A binder for the C-type lysozyme inhibitor domain-containing protein of Brucella intermedia has a mixed chemical problem to solve. The site spans strands and loops where hydrophobic side chains lie among charges, hydroxyls and exposed backbone. Covering a polar group takes away its water, so the binder needs to offer something in return.

The target sequence: MKNWVVFLGLIFAASSASAGEINIKLPDDTEVTTNSVLYKCGEKNVSVTYYNAGDISLAELELEDETVIASNVISGSGAKYAGGVYIWWTKGETADLYNLMDDPDQSKPTNCVEQ

The starting minibinder, 81 residues long: QRRRGRRSEAAERNRENEENIEKRNARYLLRYAEKHGIEVPSGDLDDETWPKVKEFLKLFDPPAEGDKLPSPEVLRERAQQ

The structures and outcomes here are all computed, with no measurements behind them. Each candidate is made from the best design so far, called the reference, and compared with it. Substitutions are always in the binder.

## Candidate 1: smaller side chains

Changing arginine 13 to serine and asparagine 25 to glycine is predicted to weaken binding. Both sit in the first helix, where Arg13 hydrogen-bonds to target Asn35 and Asn25 rests against target Ile74. Their replacements hardly reach these partners, and glycine may also loosen the helix. Either substitution could be responsible.

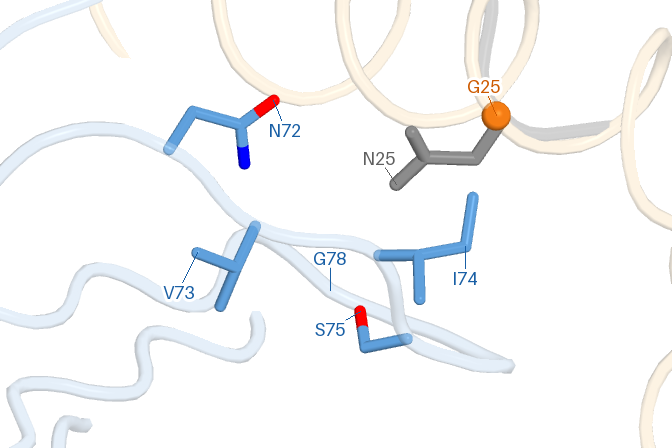
Asparagine 25 to glycine near target Asn72, Ile74 and Ser75, with the old side chain gray, the new residue orange and target residues blue. In every panel, a dashed line is a polar contact in that particular model; some don't hold up in repeat predictions, and the text doesn't count them.

## Candidate 2: along a target loop

The variant with leucine 29 to tyrosine and aspartate 61 to glutamate has lower modelled affinity. Tyr29 keeps the contact with target Ile74 and adds hydrogen bonds to the backbone of target Ser75 and Gly76. In a binder loop, however, Glu61 loses aspartate's hydrogen bonds to target Ser77 and its salt bridge with target Lys91, which may outweigh the gain.

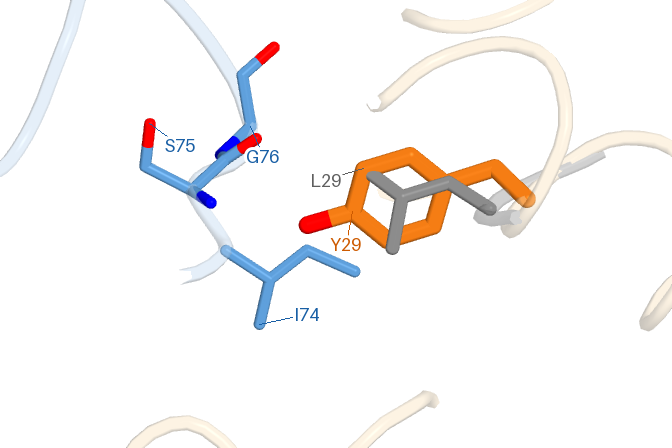
Leucine 29 to tyrosine beside target Ile74, Ser75 and Gly76.

## Candidate 3: a shorter acid

For glutamate 18 to aspartate, predicted affinity falls sharply. From the first helix, Glu18 lies against target Gly78 and Lys91 and hydrogen-bonds to target Thr90 and the Gly92 backbone. The variant cannot be placed reliably on the target. Since the charge is unchanged, reach probably matters here.

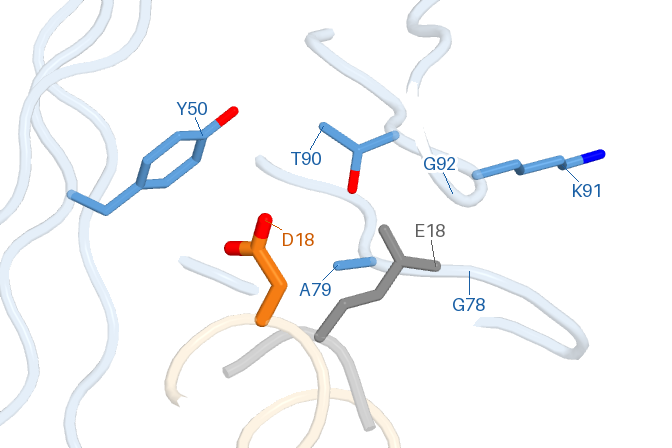
Glutamate 18 to aspartate among target Gly78, Thr90, Lys91 and Gly92.

## Candidate 4: a pair of glutamines

Relative to the reference, alanine 11 to glutamine with asparagine 14 to glutamine is expected to bind better. Gln11 extends from the first helix onto target Glu114, which alanine only grazes, and hydrogen-bonds to the target's Gln115 backbone. Gln14 stays against target Tyr50 but gives up target Val37 and hydrogen bonds to target Tyr39 and Glu114.

Nearby, binder Asn17 gains hydrogen bonds to target Asn52 and Tyr81. The credit cannot be divided, and both substitutions enter the new reference.

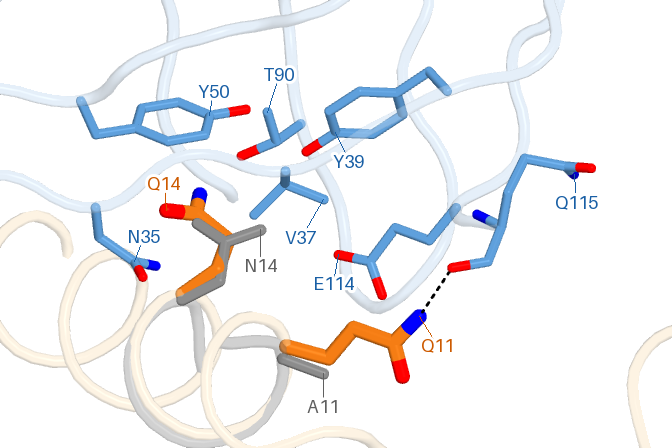
Alanine 11 to glutamine and asparagine 14 to glutamine near target Tyr50, Glu114 and Gln115.

## Candidate 5: a different branch point

Leucine 29 to isoleucine is predicted to leave binding about the same. Either side chain leans on target Ile74, suggesting that this hydrophobic contact accepts both shapes. A few contacts appear elsewhere without a clear benefit, and the reference keeps leucine.

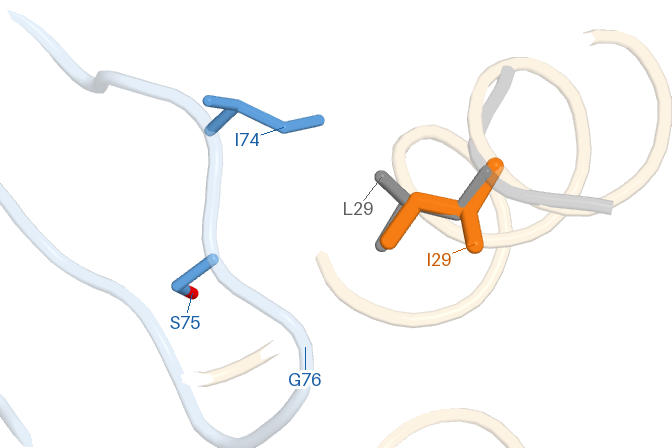
Leucine 29 to isoleucine beside target Ile74, Ser75 and Gly76.

## Candidate 6: the second helix

In the modelled complex, leucine 57 to glutamine enhances affinity. Leucine only brushes target Gly76, whereas glutamine settles against it and hydrogen-bonds to its backbone. Glycine offers little besides backbone, so an amide is plausibly the better partner. Gln57 is carried forward.

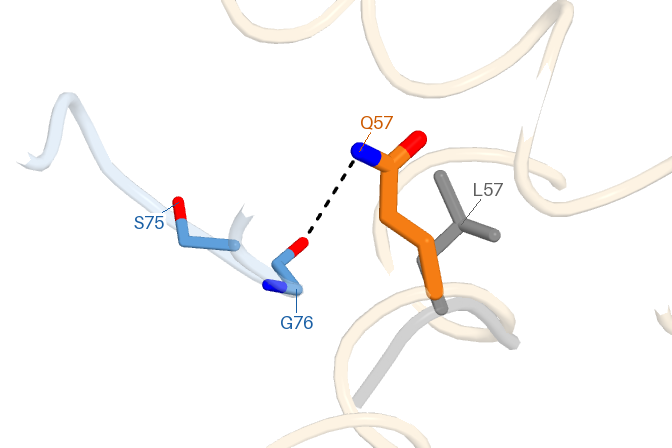
Leucine 57 to glutamine next to target Ser75 and Gly76.

## Candidate 7: helix and loop together

With glutamine 11 to arginine, glutamate 18 to proline, aspartate 67 to glutamate and leucine 69 to methionine, computed affinity declines steeply. No dependable pose emerges, so new contacts cannot be read. Proline is a natural suspect, since it disrupts helices and removes the Glu18 carboxylate, but the other substitutions also alter interface residues.

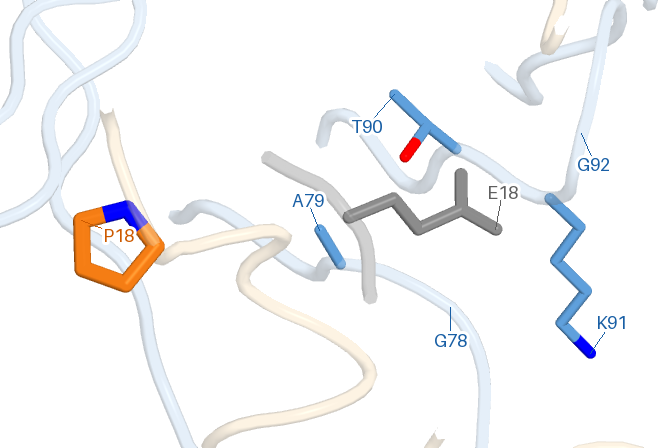
Glutamate 18 to proline, overlaid on the earlier design's pose near target Thr90, Lys91 and Gly92.

## Candidate 8: introducing rings

Against the reference, arginine 2 to lysine, asparagine 17 to histidine, glutamate 18 to tyrosine and lysine 58 to histidine together give much weaker predicted binding. The binder's placement becomes uncertain. Arg2 and Lys58 have little contact to lose, so the likelier cause is putting bulky rings where Asn17 and Glu18 hydrogen-bond to the target.

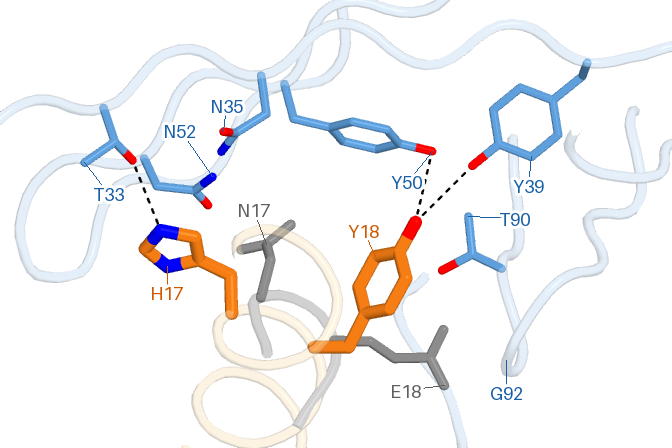
Glutamate 18 to tyrosine and asparagine 17 to histidine near target Tyr50, Asn52, Thr90 and Gly92.

## Candidate 9: an amide at position 21

Isoleucine 21 to asparagine is expected to weaken binding greatly. Ile21, in the first helix, fits against target Ser57, Asn72 and Ala79. Asparagine trades that packing for hydrogen bonds to target Ser57 and Tyr81. Despite its polar neighbours, this spot seems to prefer a nonpolar side chain.

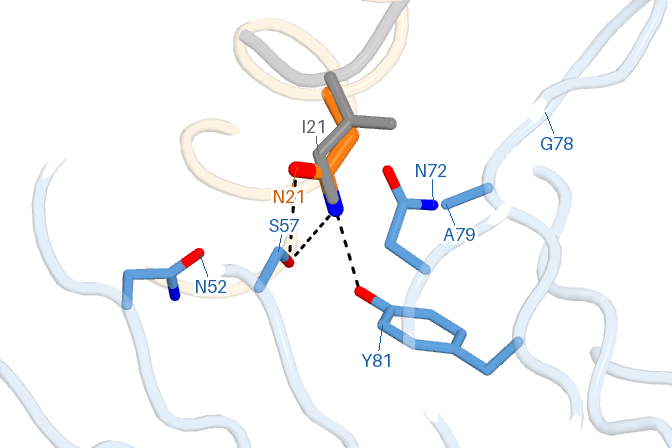
Isoleucine 21 to asparagine among target Ser57, Asn72, Ala79 and Tyr81.

## Candidate 10: mostly loop positions

The combination of glycine 43 to proline, glutamate 65 to lysine, aspartate 67 to glycine and glutamate 73 to arginine raises modelled affinity. Positions 43 and 73 make no lasting target contact before or after. In the binder's loop, Lys65 newly meets target Asp105, and Gly67 replaces a salt bridge to target Lys80 with a hydrogen bond from its own backbone.

Binder Pro63 also reaches target Trp89, and the binder's Gly66 backbone bonds to target Gln106. A more pliable, less acidic loop may sit more easily beside target Asp105, though no substitution is tested alone. All four join the reference.

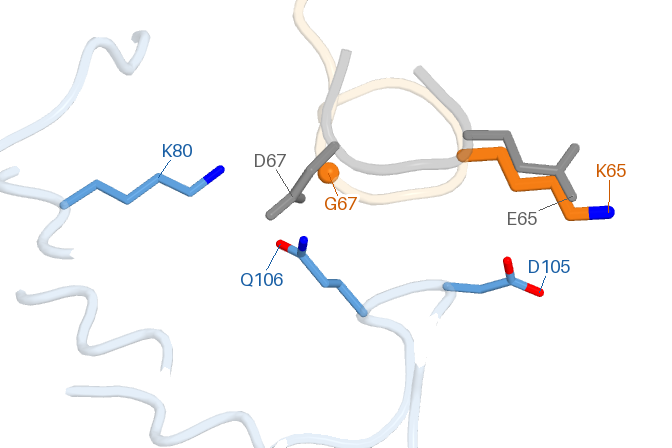
Aspartate 67 to glycine and glutamate 65 to lysine near target Lys80, Asp105 and Gln106, with the old binder overlaid on the new pose.

## Candidate 11: a charge at position 21

For isoleucine 21 to glutamate, predicted affinity drops a long way. Glutamate still touches target Asn72 and Ala79 and hydrogen-bonds to target Ser57, while binder Arg24 loses its own bond to that serine. As with asparagine, burying a polar group here probably costs more than it returns.

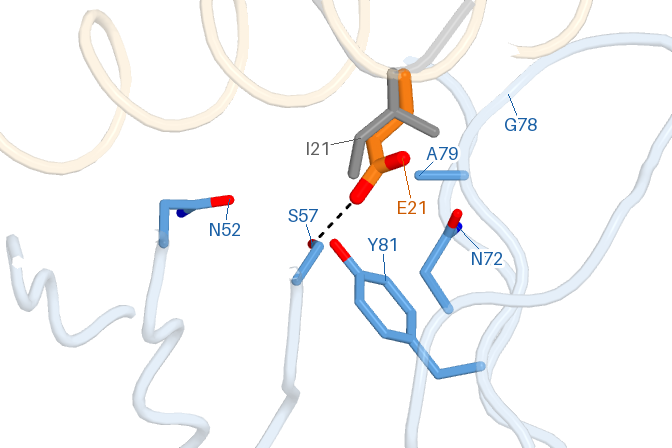
Isoleucine 21 to glutamate among target Ser57, Asn72 and Ala79.

## Candidate 12: an aromatic at position 24

Compared with the reference, arginine 24 to tryptophan is expected to bind worse. Both residues reach from the first helix to lie against target Asp55, but only arginine hydrogen-bonds to target Ser57 and Asn72. A rigid indole apparently cannot stand in for arginine's flexible, donor-rich side chain.

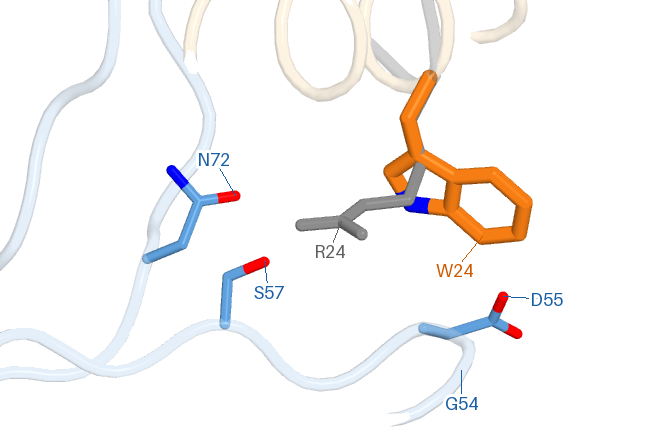
Arginine 24 to tryptophan near target Asp55, Ser57 and Asn72.

## Candidate 13: trimming a loop residue

Leucine 69 to alanine leaves predicted binding essentially unchanged. The contact with target Ile74 disappears, and others come and go around the interface. Leu69 may be dispensable because the first helix also covers that isoleucine. The reference stays as it is.

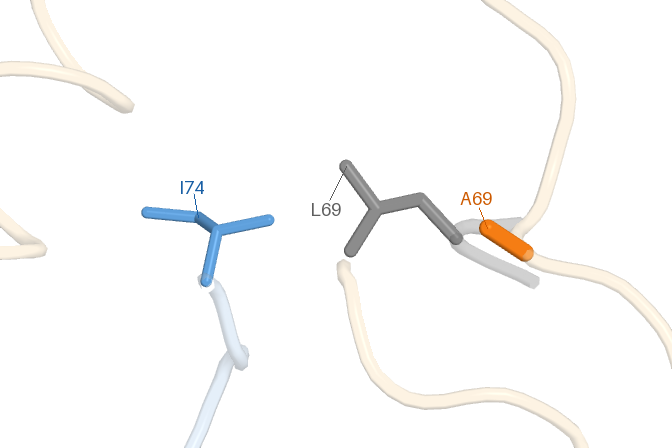
Leucine 69 to alanine beside target Ile74.

## Candidate 14: the amide in a new background

On the current reference, isoleucine 21 to asparagine reduces computed affinity, plainly though less severely than before. Asn21 touches target Ala79 and hydrogen-bonds to target Ser57, Asn72 and Tyr81, while binder Arg24 loses its bonds to that same serine and asparagine. The amide seems to take over a neighbour's partners while giving up part of isoleucine's packing.

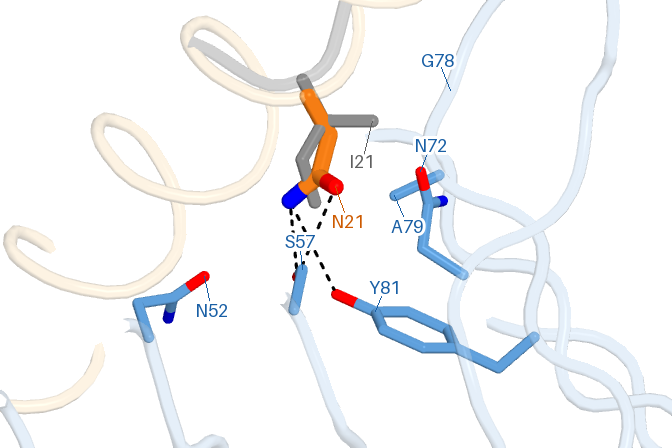
Isoleucine 21 to asparagine with target Ser57, Asn72, Ala79 and Tyr81.

## Candidate 15: position 14 and the loop

With glutamine 14 to asparagine, lysine 65 to aspartate, glycine 66 to aspartate and glycine 67 to phenylalanine, modelled affinity declines sharply. Asn14 recovers its original contacts, but binder Asn17 loses its bonds to target Asn52 and Tyr81.

In the loop, the Asp65 backbone takes over the bond to target Lys80 and Phe67 finds target Val73, while position 66 loses its backbone bonds to target Asp105 and Gln106. Added acid and lost flexibility could both hurt, but their effects cannot be separated from the helix change.

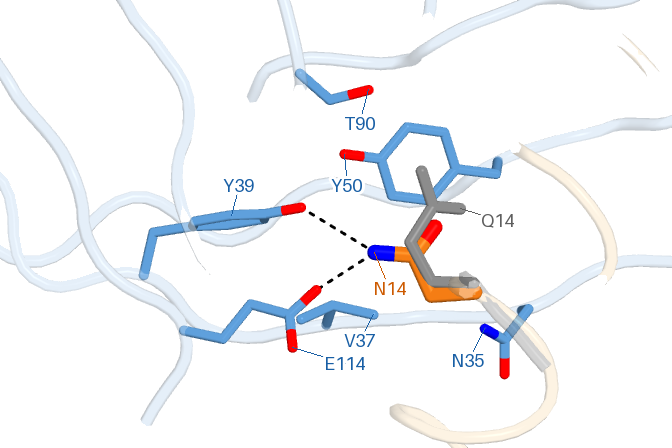
Glutamine 14 to asparagine near target Val37, Tyr39, Tyr50 and Glu114.

## Candidate 16: along the first helix

Relative to the reference, a candidate with arginine 15 to glutamine, glutamate 22 to phenylalanine, arginine 24 to leucine and asparagine 25 to lysine is predicted to bind far worse. It has no trustworthy pose. In the reference, Arg15 forms a salt bridge with target Glu114, Glu22 bonds to the target's Gly78 backbone, Arg24 bonds to target Ser57 and Asn72, and Asn25 touches target Ile74. Replacing so many polar partners at once probably unseats the helix.

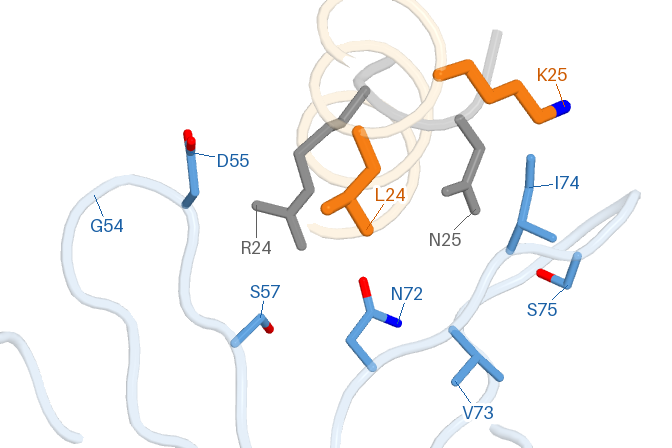
Arginine 24 to leucine and asparagine 25 to lysine near target Asp55, Ser57, Asn72 and Ile74.

## What the target asks of a binder

The best design is candidate 10, which also carries the substitutions of candidates 4 and 6 and is predicted to bind far better than the start.

Its sequence: QRRRGRRSEAQERQRENEENIEKRNARYLLRYAEKHGIEVPSPDLDDETWPKVKEFQKLFDPPAKGGKLPSPRVLRERAQQ

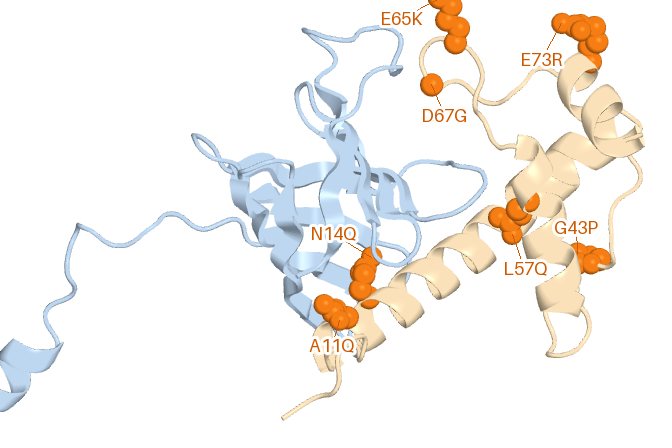
The final complex, with the target pale blue, the binder pale orange and side chains that differ from the start as orange spheres.

The predictions favor an interface built on the first helix. Single substitutions make the clearest case for glutamate at 18, long enough to reach target Thr90 and Gly92; nonpolar isoleucine at 21, over target Ala79; and arginine at 24, bonding to target Ser57 and Asn72. In the second helix, they favor glutamine at 57 against the target's Gly76 backbone.

Grouped substitutions give less certain support to glutamines at 11 and 14, to keeping Arg15, Asn17, Glu22 and Asp61, and to a loop of Lys65, Gly66 and Gly67 that offers its backbone to the target. Around target Ile74 there is some latitude, with isoleucine tolerated at binder position 29 and alanine at 69.

The changes to avoid, on these predictions, are shortening Glu18, making position 21 polar and giving up the hydrogen bonds of Arg24 for bulk. A new hydrogen bond looks most useful where it meets an available partner without sacrificing close packing or a neighbour's bonds.